A binder for Rpo11, a subunit of the DNA-directed RNA polymerase of Methanopyri, faces a mixed chemical problem. The site spans helix, strand and loop, with hydrophobic side chains lying among numerous glutamates. Covering the former is favorable, but burying the latter is costly unless they find polar partners.

The target sequence is: MKLPEVEVVVKKYDKDEVLLELPGEDHTLCNLLRWALNRQDGIIATYRIEHPILGKEHKVDEERYVPPKMRIRAVDEDADAREALERAIEELLELVEEAKEEFSGALEEKES

The starting nanobody is: QVQLQESGGGLVQAGGSLRLSCAASGQDSGFIARGWFRQAPGKEREFVALIFWNSGRTYYADSVQGRFTISRDNAETTVYLQMNSLKPEDTAVYYCAAGVVIRRGSEKQYQYWGQGTQVTVSS

Here is the predicted structure of the unmutated complex.
Amino acid sequence: MKLPEVEVVVKKYDKDEVLLELPGEDHTLCNLLRWALNRQDGIIATYRIEHPILGKEHKVDEERYVPPKMRIRAVDEDADAREALERAIEELLELVEEAKEEFSGALEEKES
Amino acid sequence: QVQLQESGGGLVQAGGSLRLSCAASGQDSGFIARGWFRQAPGKEREFVALIFWNSGRTYYADSVQGRFTISRDNAETTVYLQMNSLKPEDTAVYYCAAGVVIRRGSEKQYQYWGQGTQVTVSS
């Protein structure tokens, strides 16, 4: 079974603001990315994941997919939303690599 | 909008080397990650290498690790792929790509693509 391929849709990309849609992502990645972004001076990052609203008429639109949306703002003169996003992505990649190495090491020591 | 143009492809003997170039132009081209993909006839396009713009940090597919090196020229916004110890299985059309990339092997995260340059490695 093939997993759905994740995507990044760029709606706006400049120094003051980056707007993204992240089809295929969930709260796990979006929270981590927001956290890594908000640790940076002069950066405000938010995200939203919409879910179908339960109600009398929800069946009319139940198959509509709305991807997660992220907004990254540079609120200081020296901040750049684009550079902040790159730094946040690199930080997350390093965290994943560190976790993989720790897991692999534990498996290799099992036979002692 | 970013426009990408590859060059440097050609025919080379196994064990040889080639250097591919990818020139980028357009507004804000210096803040998007750059990568290389390749596609052999009848196969899916696969990730080769990625370089982040600000940090210069690089990532490689396992099949090319240690043989290929991605780098950049900051003054000209050009990205290079140095391919050493080439093998016949490296024969493919090589594509330069750029985008906001969280998952490096996902083609849909690269918003801009070049038209490709042919690399043929003969035995």

All structures here are computed, and changes in binding are judged by how a structure prediction model scores each variant's interface, not by experiment. Residues are numbered sequentially along each chain, without an antibody numbering scheme. Each step makes several swaps in the nanobody and is compared with the reference, the best design so far.

## Step 1: positions 28, 31 and 100

Asp28Ser + Phe31Leu + Val100Thr ranks far lower than the starting design. The model cannot place the variant reliably, so its contacts are unknown. In the reference, Phe31 of CDR1 lies against the target's Arg82, and Val100 of CDR3 against the target's Val8, Val10 and Tyr13. Threonine's hydroxyl may suit that nonpolar patch poorly.

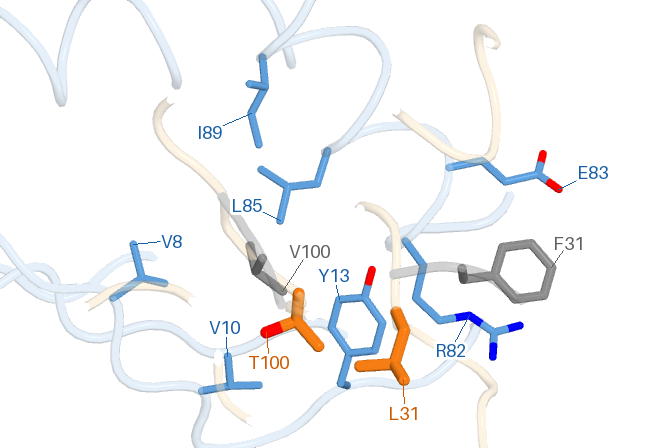
Val100Thr and Phe31Leu are laid onto the reference pose near Val8, Val10, Tyr13 and Arg82, with old side chains gray, new ones orange and target residues blue. In every panel, a dashed line is a polar contact in that particular model; the discussion ignores those that don't recur across predictions.

## Step 2: positions 55, 100, 104 and 109

With Ser55Asp + Val100Thr + Arg104Lys + Gln109Asp, predicted affinity is much lower, and no dependable pose emerges. The binder's Ser55 hydrogen-bonds to the target's Glu90, and its Gln109 touches the target's Glu7. Aspartates at both positions could bring like charges together, although the recurring threonine is also suspect.

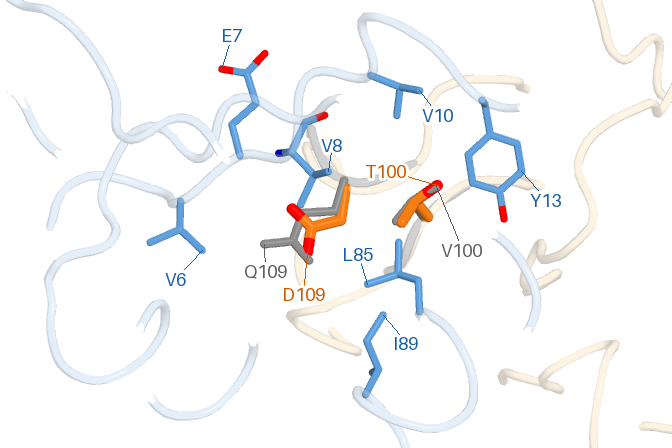
Val100Thr and Gln109Asp are laid onto the reference pose beside the target's Glu7, Val8, Val10 and Tyr13.

## Step 3: positions 53, 54, 55 and 57

Trp53Asp + Asn54Gly + Ser55Val + Arg57Asp is greatly inferior by the score, and its placement is uncertain. These CDR2 residues normally hydrogen-bond to Glu86 and Glu90 on the target's helix, while Arg57 forms a salt bridge with its Glu94. Exchanging donors and a positive charge for acids and nonpolar residues plausibly undoes this pairing.

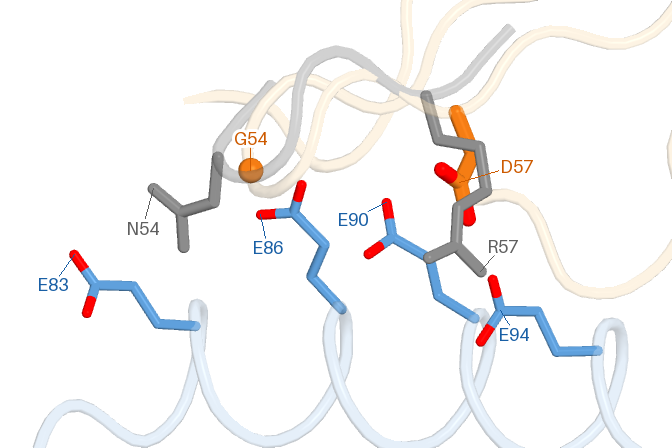
Arg57Asp and Asn54Gly are shown with the target's Glu83, Glu86, Glu90 and Glu94.

## Step 4: positions 54, 102 and 104

Asn54Ser + Ile102Leu + Arg104Val ranks higher and becomes the reference. Ser54 keeps the backbone hydrogen bond to the target's Glu86 and adds one from its side chain, while neighboring Trp53 gains contacts with that helix. Leu102 still touches the target's Val8 and Ile89, but reaches Leu22 instead of Leu29. Val104 gives up a salt bridge to the target's Glu97 and rests on its Leu93. Closer fit may outweigh the lost charge pair, though no swap can be credited alone.

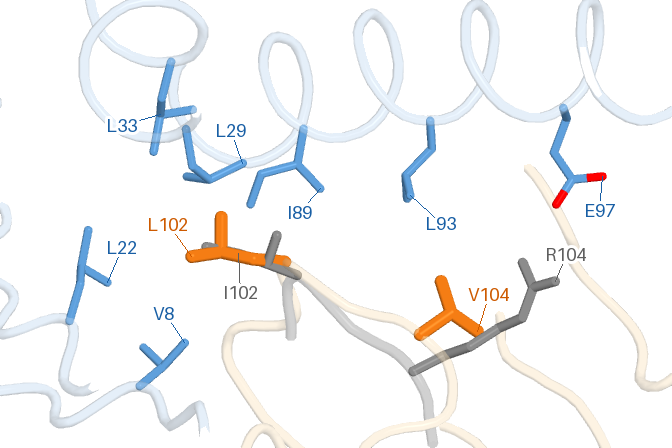
Ile102Leu and Arg104Val are shown with the target's Val8, Leu22, Leu29, Ile89, Leu93 and Glu97.

## Step 5: positions 28 and 59

Predicted affinity is lower for Asp28Tyr + Tyr59Phe. In the current reference, Asp28 forms a salt bridge with the target's Arg82, which Tyr28 trades for packing against the target's Tyr13. Phe59 covers the target's Leu93 just as tyrosine does. The cost may lie in the broken ion pair and in Trp53's reduced contact with the helix.

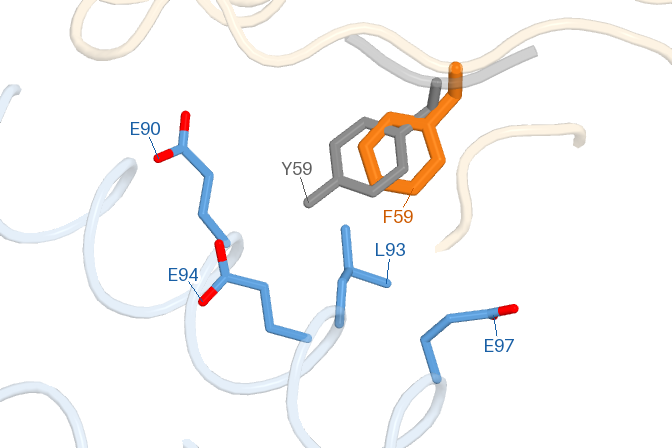
Tyr59Phe is shown with the target's Glu90, Leu93, Glu94 and Glu97.

## Step 6: positions 52 and 53

Phe52Arg + Trp53Gly is inferior by the score. Arg52 makes a salt bridge with the target's Glu86 but loses phenylalanine's contacts with Ile89 and Leu93. Gly53 retains only a backbone hydrogen bond, and the binder's Ser54 loses its bonds to Glu86. A new charge pair apparently cannot replace the packing of these aromatic rings.

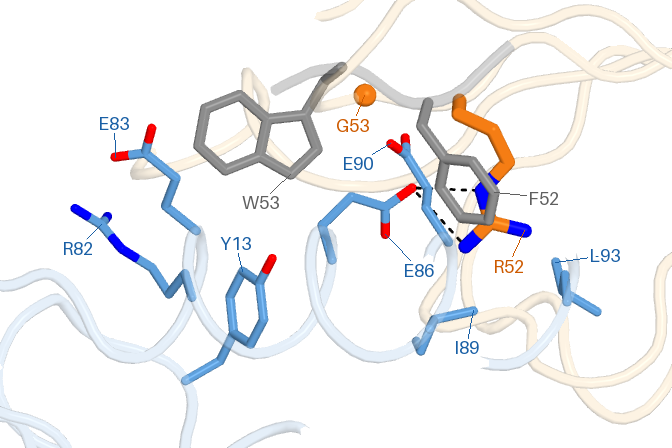
Phe52Arg and Trp53Gly are shown with the target's Arg82, Glu86, Ile89, Glu90 and Leu93.

## Step 7: positions 54, 55 and 100

The variant Ser54Tyr + Ser55Lys + Val100Thr ranks lower. Tyr54 abandons the target's Glu86 for Arg87 and Glu90, and Lys55 pairs with the target's Glu94 as the binder's Arg57 loses that partner. Thr100 touches the target's Val8 and Leu85 but no longer Val10 or Tyr13. The larger side chains seem to displace CDR2 along the helix, while CDR3 covers less of the strands.

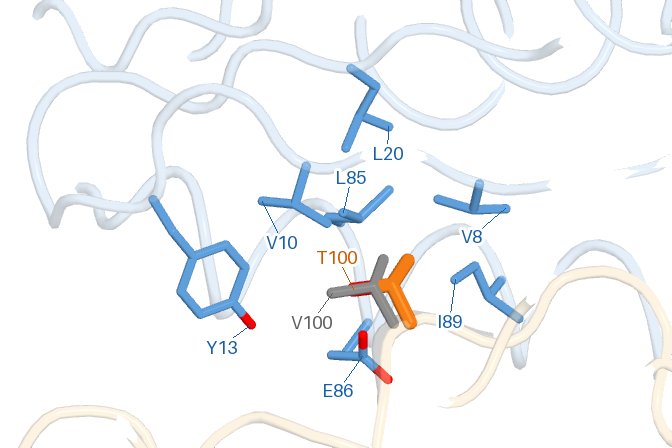
Val100Thr is shown with the target's Val8, Val10, Tyr13, Leu20 and Leu85.

## Step 8: positions 28, 31 and 111

For Asp28Leu + Phe31Met + Gln111Phe, predicted affinity is far lower, and the model settles on no trustworthy pose. Leucine cannot reproduce Asp28's salt bridge to the target's Arg82, nor phenylalanine Gln111's hydrogen bond to the backbone of the target's Val8. Losing these polar anchors is a reasonable but unconfirmed explanation.

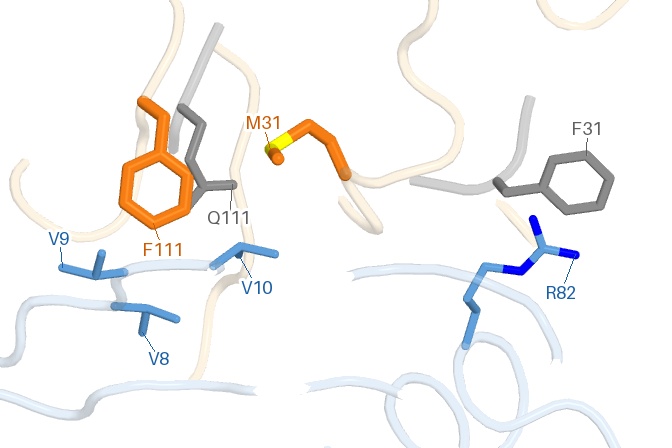
Gln111Phe and Phe31Met are shown with the target's Val8, Val9, Val10 and Arg82.

## Step 9: positions 31 and 109

Phe31His + Gln109Asn is superior by the score and is carried forward. His31 preserves the backbone hydrogen bond to the target's Tyr13 and the packing against Arg82. Asn109 settles against the target's Val8, which glutamine only grazes in the reference. The binder's Lys108 gains a backbone-to-backbone hydrogen bond with Val8, and Val100 reaches the target's Leu20, suggesting that CDR3 sits more snugly.

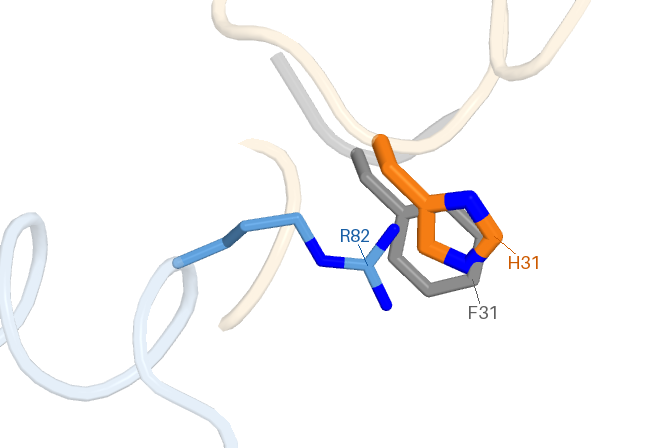
Phe31His is shown beside the target's Arg82.

## Step 10: positions 53, 101 and 103

Trp53Glu + Val101Phe + Arg103Asn ranks much lower. Glu53 scarcely reaches the target, whereas tryptophan spans its Arg82, Glu83 and Glu86. Asn103 loses arginine's salt bridge to the target's Glu25 and its packing on Val6. Phe101 does gain contact with the target's Ile89, but this seems small compensation, particularly as the backbone bond from the binder's Lys108 also disappears.

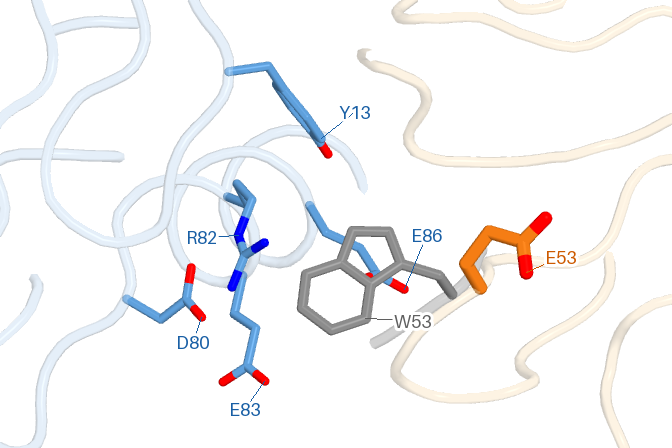
Trp53Glu is shown with the target's Asp80, Arg82, Glu83 and Glu86.

## Step 11: positions 54, 59, 101 and 104

Ser54Lys + Tyr59His + Val101Ile + Val104Pro gives a far lower predicted affinity, with no reliable structure to inspect. Lysine may not fit where serine bonds closely to the target's Glu86. The binder's Tyr59 and Val104 both cover the target's Leu93, which a more polar ring and a backbone-constraining proline could disturb.

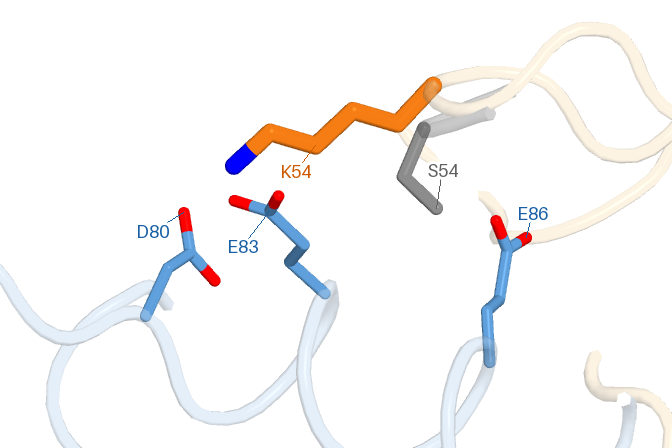
Ser54Lys is laid onto the reference pose near the target's Asp80, Glu83 and Glu86.

## Step 12: positions 54, 101 and 109

By the score, Ser54Asn + Val101Pro + Asn109Gln is far inferior. Asn54 still hydrogen-bonds to the target's Glu86, Gln109 touches its Glu7 and Val8, and Pro101, like valine, hardly meets the target. The binder's His31 and Trp53 both lose the target's Arg82, but the contacts do not fully explain so large a drop. Proline may strain CDR3.

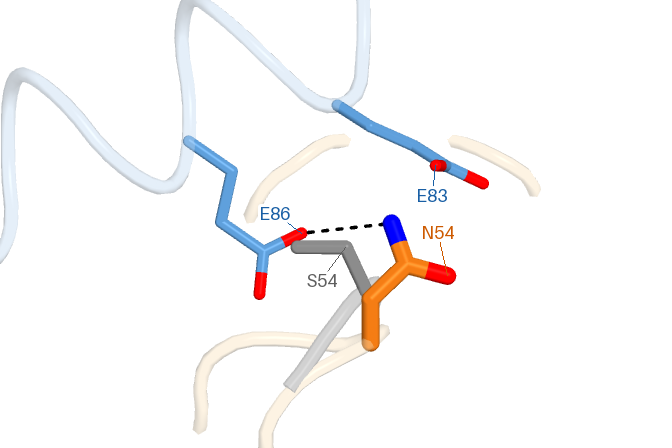
Ser54Asn is shown with the target's Glu83 and Glu86.

## Step 13: positions 52, 106, 108 and 111

Phe52Arg + Ser106Asn + Lys108Ser + Gln111Ile ranks far lower. The pose shifts, and although Arg52 again pairs with the target's Glu86, the binder's Trp53 loses its hydrogen bonds there. Asn106 and Ser108 bond to the backbone of the target's Val6, while positions 108 and 111 both release that of Val8. The new polar contacts appear to be poor substitutes for the old.

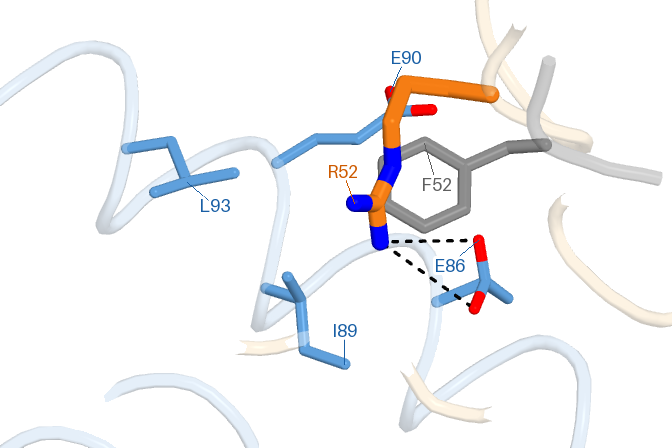
Phe52Arg is shown with the target's Glu86, Ile89, Glu90 and Leu93.

## Step 14: positions 28, 29, 30 and 32

Predicted affinity is higher with Asp28Glu + Ser29Val + Gly30Ile + Ile32Met, which becomes the reference. Glu28 and Met32 lie against the target's Tyr13, which their shorter predecessors only skim. The binder's His31 gains a hydrogen bond to the target's Arg82 and Ala33 a backbone bond to Glu86, though Trp53 loses its side-chain bond. Val29 and Ile30 make no persistent target contact, so any contribution is probably through the shape of CDR1.

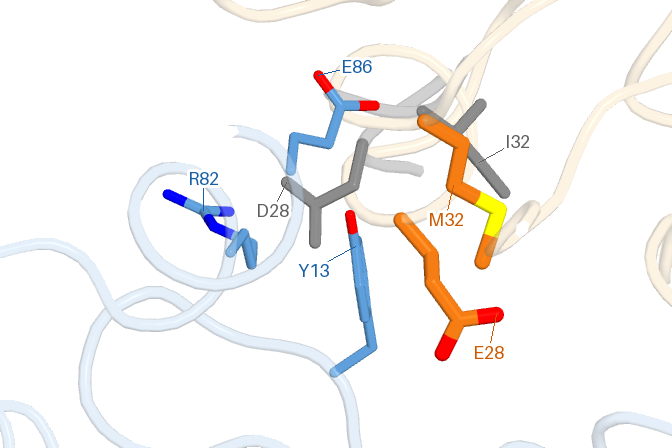
Ile32Met and Asp28Glu are shown with the target's Tyr13, Arg82 and Glu86.

## Step 15: positions 57, 106 and 108

Arg57Pro + Ser106Pro + Lys108Arg is markedly inferior by the score. Pro57 touches the target's Glu90 but forfeits the salt bridge to Glu94, and Pro106 remains peripheral. Arg108 keeps lysine's bonds to the target's Glu5 and Val8 and adds a salt bridge to Glu7. That gain is presumably outweighed by the loss at Glu94 or by the prolines' backbone constraints.

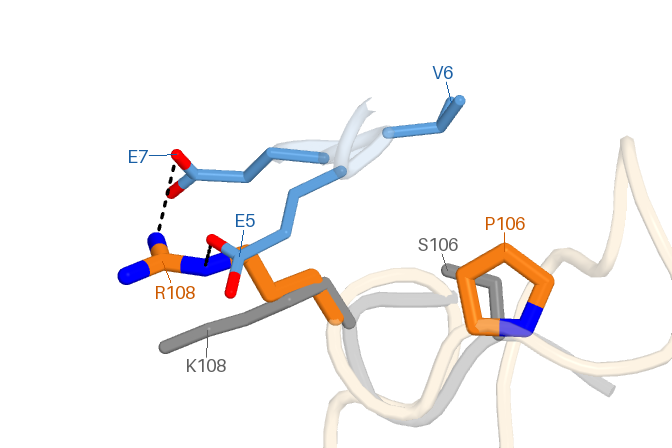
Lys108Arg and Ser106Pro are shown with the target's Glu5, Val6 and Glu7.

## Step 16: positions 31, 32, 54 and 109

His31Phe + Met32Ile + Ser54Arg + Asn109Gln has a much lower predicted affinity. Phe31 cannot make histidine's hydrogen bond to the target's Arg82, although Ile32 and Gln109 maintain their local packing. Arg54 gains a salt bridge to the target's Glu90, but loses serine's side-chain bond to Glu86 and approaches the like-charged Arg87. Repulsion and lost hydrogen bonds may both contribute.

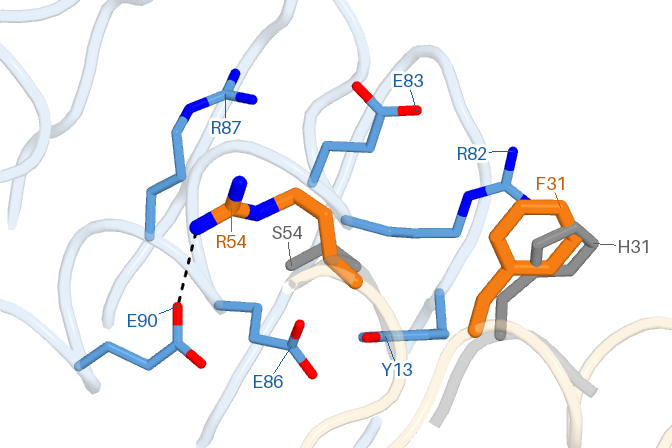
Ser54Arg and His31Phe are shown with the target's Tyr13, Arg82, Glu86, Arg87 and Glu90.

## What the predictions favor

The best design, from step 14, also carries the swaps of steps 4 and 9. It ranks far higher than the start, and its interface is predicted with confidence.

Its sequence is: QVQLQESGGGLVQAGGSLRLSCAASGQEVIHMARGWFRQAPGKEREFVALIFWSSGRTYYADSVQGRFTISRDNAETTVYLQMNSLKPEDTAVYYCAAGVVLRVGSEKNYQYWGQGTQVTVSS

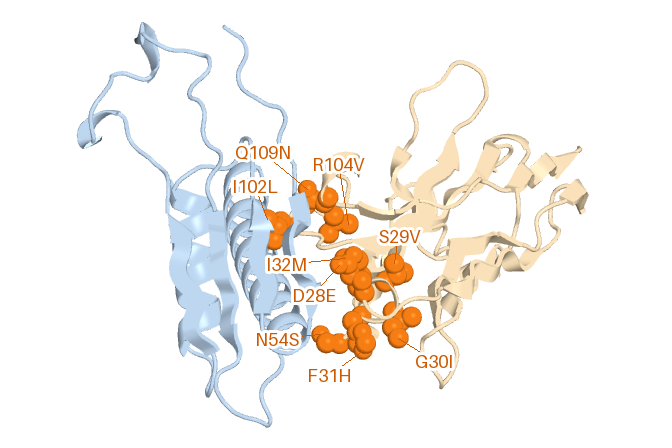
The final complex shows the target in pale blue and the binder in pale orange, with side chains that differ from the start as orange spheres.

Since swaps always come in groups, preferences at single positions remain inferences. Against the target's helix, the predictions favor aromatic rings at binder positions 52, 53 and 59, a small hydrogen-bond donor at 54 for Glu86, serine at 55 for Glu90, and arginine at 57 for Glu94. CDR1 does best with histidine at 31 beside the target's Arg82, and with long side chains at 28 and 32 reaching its Tyr13.

In CDR3, the predictions favor aliphatic residues at 100, 102 and 104 to cover the target's Val8, Val10, Ile89 and Leu93. Arg103 and Lys108 meet the target's Glu25 and Glu5, while Lys108's backbone and Gln111 hold the backbone of its Val8, with Asn109 alongside.

Lower-ranking variants suggest avoiding acids opposite the target's glutamates, threonine at 100, bulky residues at 54 and new prolines in the loops. An extra salt bridge is not expected to repay the loss of established packing or backbone hydrogen bonds.